# Side-chain swaps in a minibinder against a PerC family transcriptional regulator

The starting design was a 74-residue, four-helix minibinder, modelled with its first two helices lying against a PerC family transcriptional regulator.

Target sequence: MTKQKRITQADRLVVYVSQHPGITTPEVCDAFNSDSGSTGQQLAVLVQRGVMTRSHNGTHWEYTVVPGSDIPDIELPELGQKADPEVLRMALEEAALIESRGHWLRAATKYSEIMRLAKSSQEIQDISRLRNRCIRNARARRAEAC

Starting design: SEERRRLIERMNELYSIIRERISSEDIMEIFNSYREYMKLGMSVKEIVEELADLIGDGNRELVEEFFRVVAELQ

Backbone model:
């Protein structure tokens, strides 16, 4: 029961911010039910380390994960990140539309985003198959163009 | 370490300019696609070409420089 990999608050912040680019300190605090001073300091350290980057919107710093950063492969336990079933369904419909138009790499990105919102391992597996199909189709088209 | 700190400062400067010119929604797709396309072995130049519609003609050099700084921080 206690034999799990150690998940730090920094790991949780990176995963959450990666799913909500441009999030502000107060929004992170609301999601984690945490203190603004401590959270702001943790985010600033991640920026100093080059894991995140930030821009000031006039009132608050907005954070995003640097695209070259490793994003921990963890689930955030019950932070309210799980999507409403309707939101998940609508996102899948959008990805399928993009795919049907032959925009396979963009569709693959969408499916990867949706996998982070899915609640069950079966849903994640199903979406992963759709993403992999898109990647295969994109690679086939690139090979034909060369 | 001092060289890395300067690269991080440059990355933050470029990101601030990008945020002024490209919507948060488009930035999210651009950055997520960069992660996915790098795993597929695409170069920075190829990635920028693939995302040209989201990036916009006037922002192409800006975003390309940002990704090169990101790659250098590896």
């Amino acid at each position: 029961m206690t034999k799990q990999k150690r998940i730090t608050q920094a790991d949780r912040l990176v995963v959450y911010v990666s799913q909500h680019p441009g999030i502000t300190t107060p929004e992170v605090c609301d999601a984690f039910n945490s203190d603004s001073g401590s959270t702001g300091q943790q985010l600033a350290v991640l920026v100093q380390r080059g894991v995140m980057t930030r821009s000031h919107n006039g009132t608050h710093w907005e954070y995003t994960v640097v695209p070259g950063s490793d994003i921990p492969d963890i689930e955030l336990p019950e932070l309210g990140q799980k999507a409403d079933p309707e939101v998940l369904r609508m996102a899948l419909e959008e990805a399928a539309l993009i795919e049907s138009r032959g925009h396979w790499l963009r569709a693959a990105t969408k499916y990867s985003e949706i996998m982070r919102l899915a609640k069950s391992s079966q849903e994640i597996q199903d979406i992963s198959r759709l993403r992999n199909r898109c990647i295969r189709n994109a690679r086939a088209r690139r090979a034909e163009a060369c | 370490s001092e060289e890395r700190r300067r690269l991080i400062e440059r990355m933050n400067e470029l990101y601030s300019i990008i945020r002024e010119r490209i919507s948060s929604e488009d930035i999210m797709e651009i950055f997520n696609s960069y992660r996915e396309y790098m795993k597929l072995g695409m170069s920075v130049k190829e990635i920028v070409e693939e995302l040209a519609d989201l990036i916009g003609d006037g922002n192409r050099e800006l975003v390309e420089e940002f990704f090169r700084v990101v790659a250098e921080l590896q």

On binder helix 1, I8 and M11 rested against target G50, while N12, Y15 and R19 met the target strands carrying T53, S55, E62 and T64. Binder F31, Y34, R35, F66 and V70 gathered around P67 in a target loop. Parts of binder helices 2 and 3 reached a second patch around target L105.

All structures and outcomes here are computed predictions, untested by experiment. Every swap refers to the binder.

## Step 1. Y15L+N32R

Applied to the starting design, Y15L+N32R was predicted to be highly detrimental to binding. Binder Y15 had lain across target T53, R54, S55 and T64, and binder N32 had hydrogen-bonded to target E113. The variant could not be placed reliably. Leucine may have covered the strands poorly, but neither swap could be blamed alone.

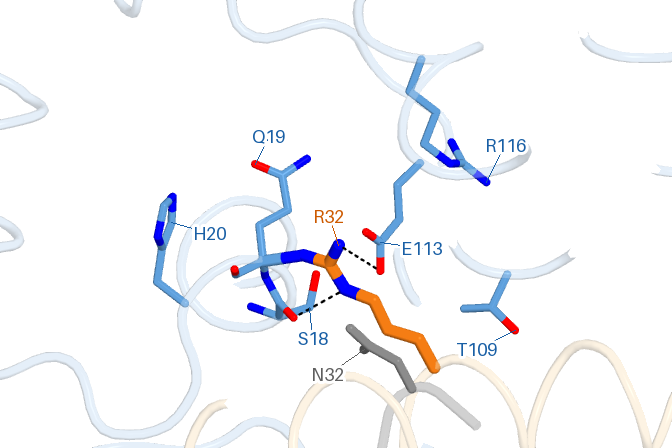
N32R near target T109, E113 and R116, with the old side chain gray, the new one orange and target residues blue. Each close-up shows one of several predicted models, with close polar atoms joined by dashes; the description keeps to bonds found in a majority of the models.

## Step 2. E50I+L54W

The E50I+L54W variant, set against the running best, was a weaker predicted binder. On helix 3, position 50 traded target L105 for R139, and the bulky tryptophan met target T109 where leucine had grazed R106. The binder moved, and its R35 lost a hydrogen bond to the target V65 backbone, which may have contributed to the decline.

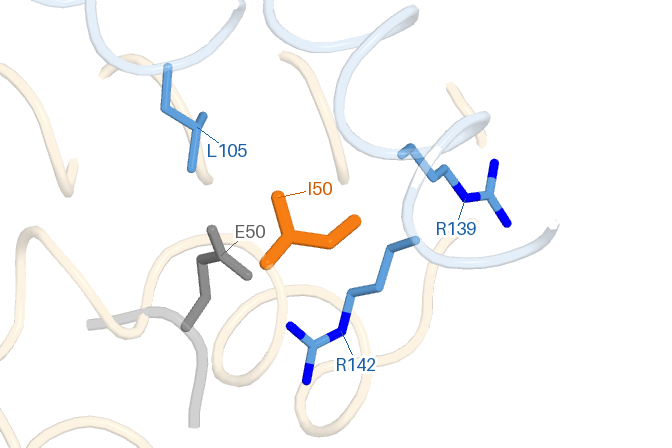
E50I with target L105, R139 and R142.

## Step 3. K45E+R68S

Carrying K45E+R68S, the binder was expected to attach about as firmly as before. Neither position, on helices 3 and 4 respectively, touched the target consistently with either side chain, which probably explains why the charge changes mattered little. The starting design remained the running best.

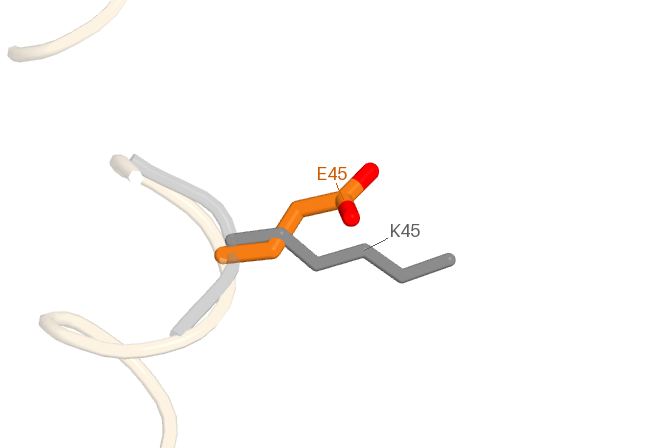
K45E, with no target residue near enough to draw.

## Step 4. V70F

Versus the running best, the V70F variant was predicted to be much the weaker binder. The valine, on helix 4, had fitted against target V66 and P67; with phenylalanine, no dependable binding arrangement emerged. The ring was plausibly too large for a site so close to the target loop.

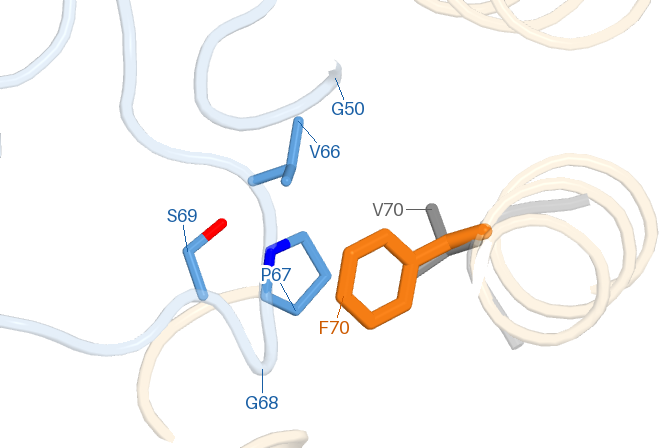
V70F beside target V66, P67 and G68.

## Step 5. L40K+L54I

Applied to this binder, L40K+L54I was predicted to benefit binding, and the variant became the running best. On helix 2, L40 had brushed target L105, I135 and R139, whereas lysine made no lasting contact. Position 54 exchanged a glancing touch on target R106 for one on R139. The binder repositioned, and its R35 left target I71. These contacts neither explain the gain nor single out a swap.

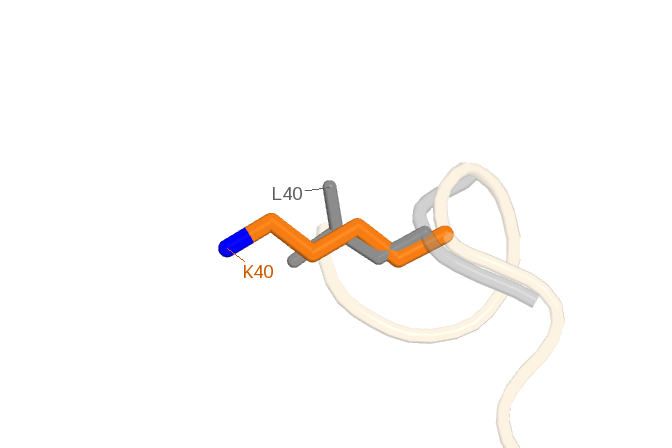
L40K, with the old binder laid onto the new pose and no target residue within drawing range.

## Step 6. F31L

The F31L variant, set against the new running best, was a far weaker predicted binder. The helix 2 phenylalanine had spanned target T64 and P67, but leucine reached only P67. Binder F66 also lost that proline, and binder Q74 lost its hydrogen bond to the target G68 backbone. The ring thus seemed to support neighbouring contacts as well as its own.

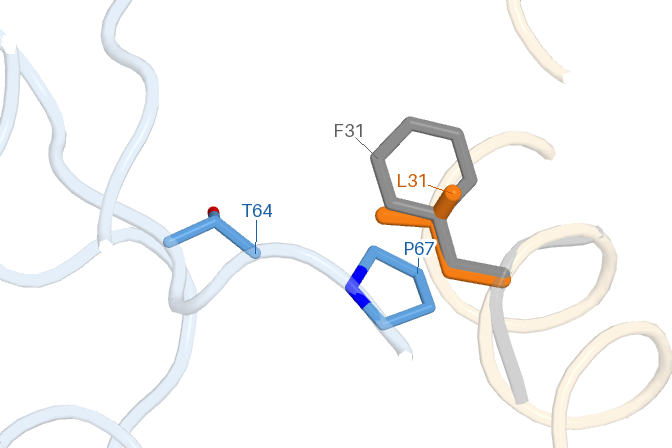
F31L with target T64 and P67, the old binder laid onto the new pose.

## Step 7. R19K+F66Y

Carrying R19K+F66Y, the binder was expected to attach much less firmly. Lysine kept the salt bridge to target E62 but gave up arginine's packing against target S55. Tyrosine still touched target P67, and binder R35 regained target I71. Such modest changes leave the size of the loss unexplained, although lysine's shorter reach or a poorly accommodated tyrosine hydroxyl could have contributed.

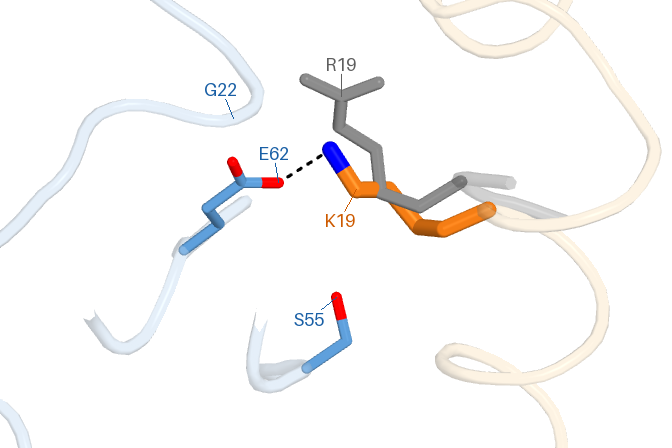
R19K with target G22, S55 and E62.

## Step 8. N12H

Versus the running best, the N12H variant was predicted to be the stronger binder, and the swap was carried forward with L40K+L54I. Asparagine had hydrogen-bonded to target T53 and the R54 backbone. Histidine bonded to target T53 and the V47 backbone, and packed against both residues. A ring that combines polar bonding with packing apparently outweighed two losses: the bond from binder R4 to the target R49 backbone, and the contact of binder Y15 with target S55.

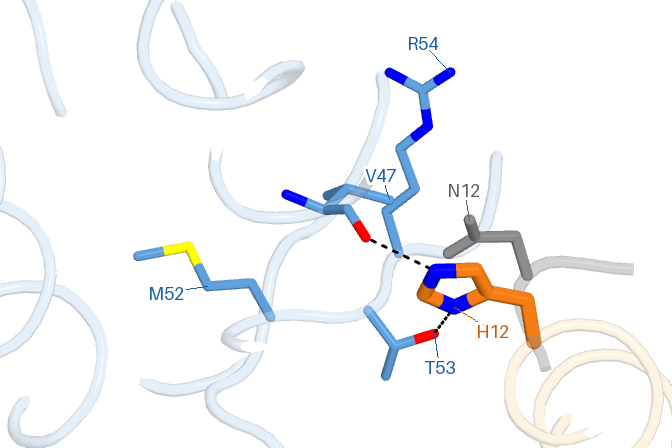
N12H among target V47, M52, T53 and R54.

## Step 9. D26K+E29S

Applied to this binder, D26K+E29S was predicted to be roughly neutral for binding and was not kept. In the running best, D26 and E29 on helix 2 formed salt bridges with target R139 and R136, respectively. Both bridges disappeared as the binder shifted. Salt bridges exposed to water often contribute little net stability, which may have applied here.

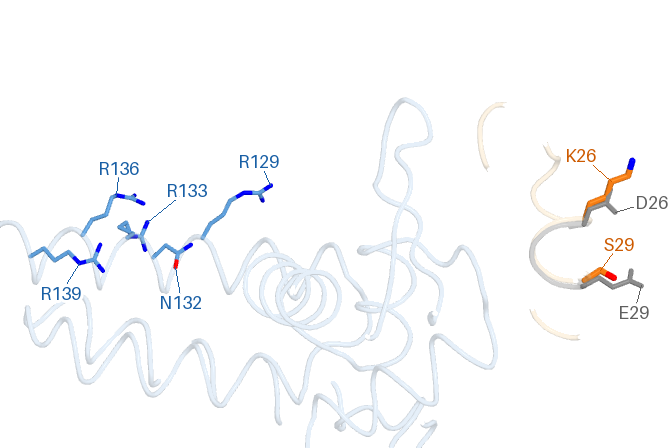
E29S and D26K near target N132, R136 and R139.

## Step 10. E25M+Y34A

The E25M+Y34A variant, set against the running best, was modelled as a roughly equivalent binder and was set aside. On helix 2, methionine lost glutamate's contact with target I135, and alanine scarcely reached target P67. The binder resettled: its V70 left P67, while its F31 gained target T64 and its M38 gained P67. This new packing may have compensated for the missing ring.

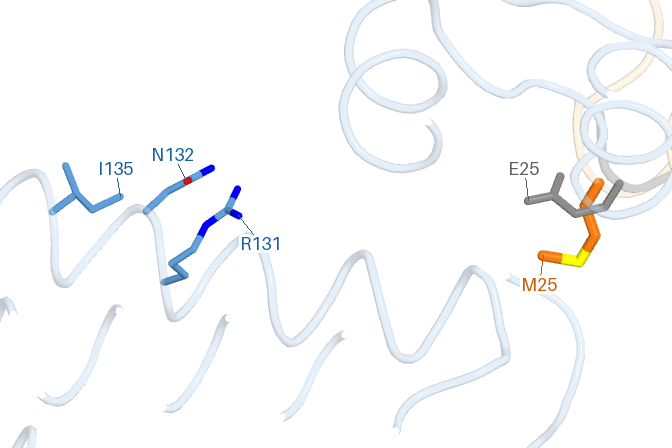
E25M with target R131, N132 and I135.

## Step 11. Y15R

Carrying Y15R, the binder was expected to attach far less firmly. Tyrosine had covered target T53, R54 and T64, and the variant had no convincing placement. A flexible, charged chain probably substituted poorly for a broad ring, especially beside the positive target R54.

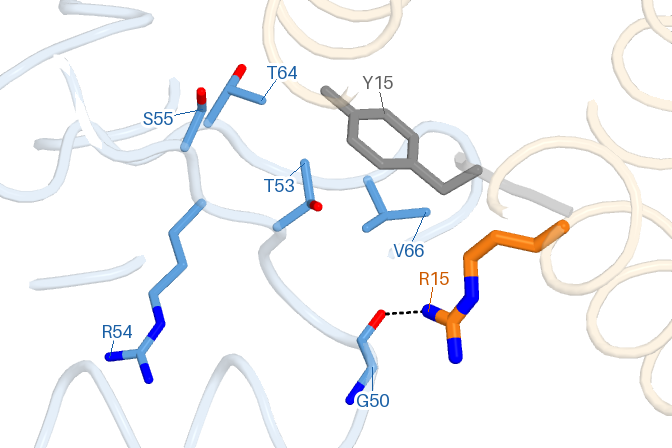
Y15R with target T53, R54, S55 and T64.

## Step 12. H12R

Versus the running best, the H12R variant was predicted to be by far the weaker binder. Arginine still touched target V47, but lost histidine's hydrogen bonds and brought a like charge near target R54, both likely penalties. Binder M11 also left target G50. Binder R4 and Y15 recovered their contacts with target R49 and S55, without rescuing the design.

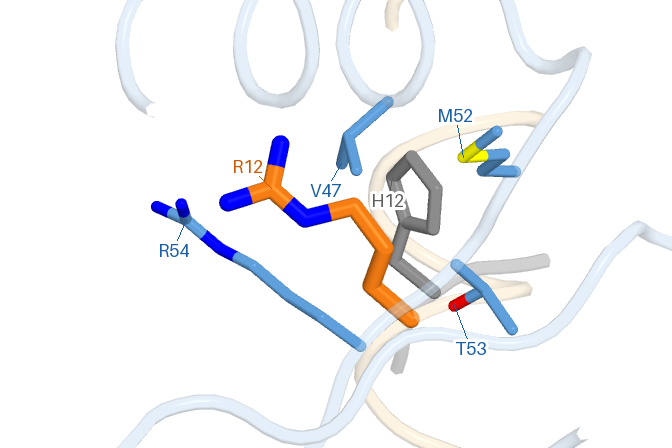
H12R with target V47, T53 and R54.

## Step 13. H12N+F66Y

Applied to this binder, H12N+F66Y was predicted to be strongly detrimental to binding. In a shifted pose, asparagine held target T53 but lost V47, while tyrosine stayed against target P67. Reversing step 8 presumably cost something. F66Y had now appeared in two large losses, but always with another swap, so its share remained uncertain.

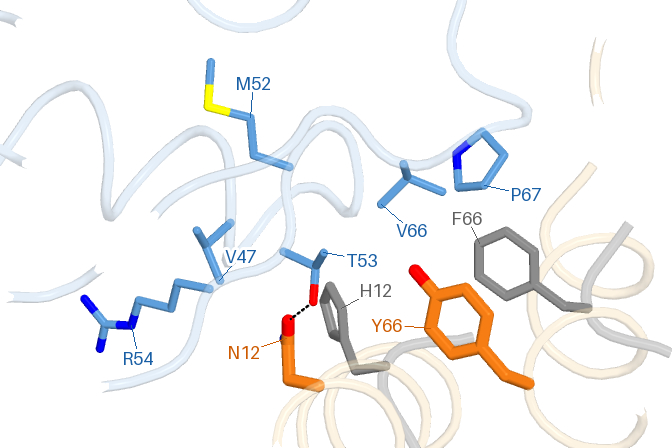
H12N and F66Y with target V47, T53, V66 and P67.

## Step 14. H12F+E25T

The H12F+E25T variant, set against the running best, was a much weaker predicted binder. Histidine had engaged target V47 and T53, and glutamate had touched target I135; afterwards, no trustworthy complex emerged. Since position 25 had changed without net harm in step 10, phenylalanine was the likelier cause, though this pair could not establish that.

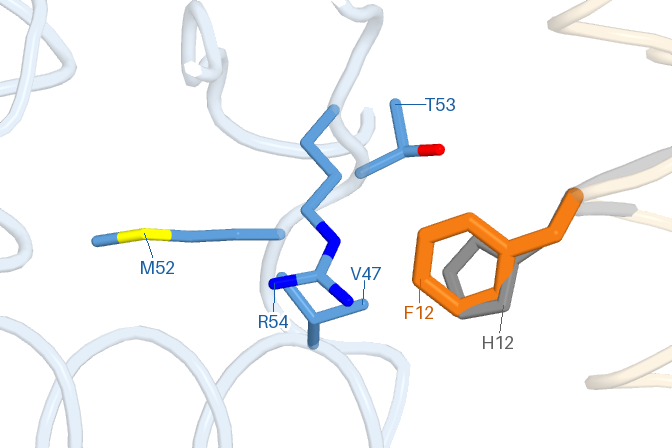
H12F near target V47, T53 and R54, the variant laid onto the earlier design's pose.

## Step 15. M11T+H12Q

Carrying M11T+H12Q, the binder was expected to attach less firmly. Threonine met target T53 in place of methionine's G50 and V66, and glutamine only skimmed target V47, T53 and R54. The binder shifted, and its I8 lost target R49. Either reduced nonpolar packing or the missing hydrogen bonds could account for the result.

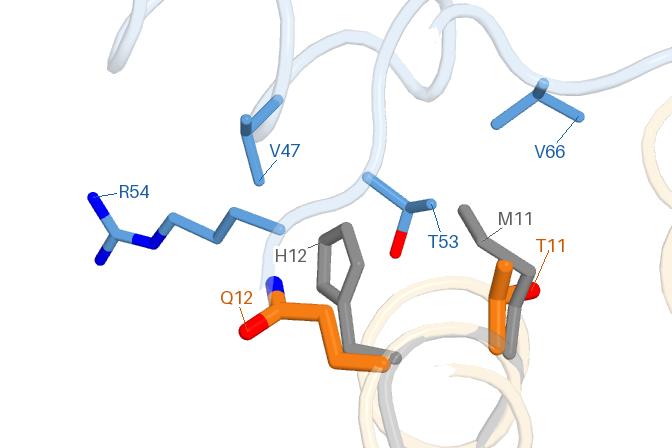
H12Q and M11T with target V47, T53, R54 and V66, the old binder laid onto the new pose.

## Step 16. H12F

Versus the running best, the H12F variant was predicted to be much the weaker binder. As in step 14, its position on the target was uncertain, so this swap sufficed without E25T. Phenylalanine offers a ring but no nitrogens to bond with target T53 and the V47 backbone, suggesting that histidine's polarity and smaller size mattered.

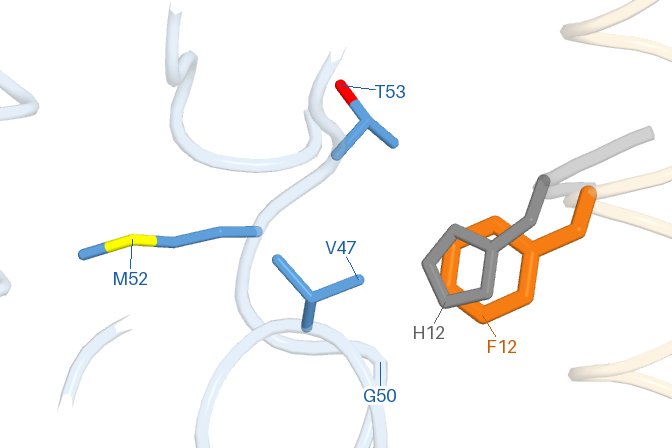
H12F with target V47, G50, M52 and T53.

## Step 17. Y15F

Applied to this binder, Y15F was predicted to be detrimental to binding. Without the hydroxyl, the ring retained target T53 but lost R54 and T64, and the binder shifted so that its F31 met T64. The penalty was milder than with arginine, suggesting that the ring did part of the work and the hydroxyl completed the fit.

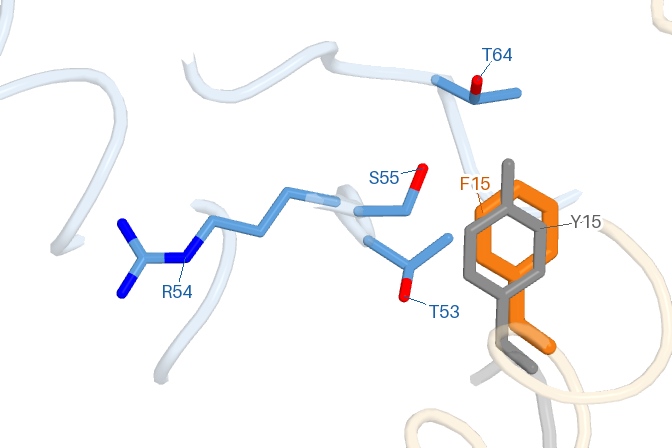
Y15F with target T53, R54, S55 and T64.

## Step 18. Y34F+R35E

The Y34F+R35E variant, set against the running best, was a weaker predicted binder. Arginine had hydrogen-bonded to the backbone of target V65 and P67; glutamate bonded to that of G68 instead, and phenylalanine hardly touched P67. As the pose changed, binder F66, V70 and Q74 lost contacts with this loop. Glutamate cannot donate hydrogen bonds to backbone carbonyls, a plausible cause, although neither swap was tried alone.

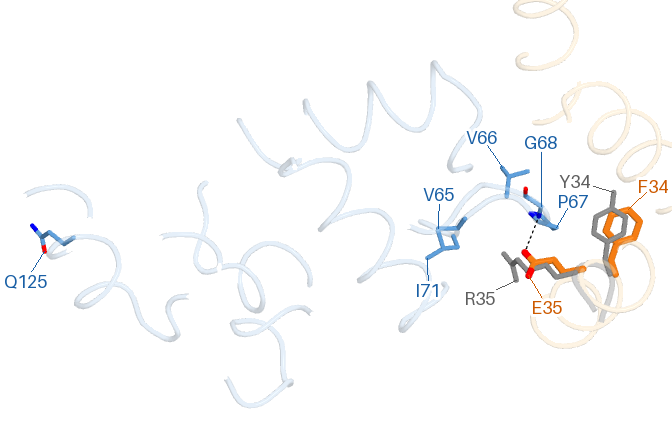
R35E and Y34F with target V65, P67 and G68.

## What the target wants from a binder

The best design overall carried N12H+L40K+L54I. It was predicted to bind far better than the start, with a confidently modelled interface.

Final design: SEERRRLIERMHELYSIIRERISSEDIMEIFNSYREYMKKGMSVKEIVEELADIIGDGNRELVEEFFRVVAELQ

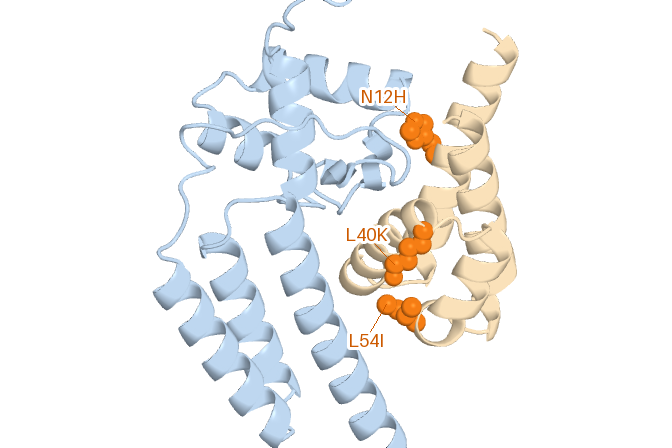
The whole final complex, with the target pale blue, the binder pale orange and side chains that differ from the start as orange spheres.

Along the target strands, the predictions favored histidine at binder position 12, packing and hydrogen-bonding with target V47 and T53, and tyrosine at 15, covering target T53, R54 and T64. Around target P67, they favored an aromatic ring at binder position 31 and a compact nonpolar side chain at 70. Paired swaps gave less direct support for keeping the binder's nonpolar M11 and F66, its R19 beside target E62, and its R35 as a donor to the loop backbone. Binder K40 and I54 were favored as a pair, with I54 finally resting against target R136.

The predictions argued against arginine or phenylalanine at binder position 12, replacing Y15, shrinking F31 or enlarging V70. The E50I+L54W pair was also disfavored. Swaps away from the interface, or at the salt bridges to target R136 and R139, made little difference. The modelled interface appeared to depend mainly on a close fit to the target strands and the proline loop.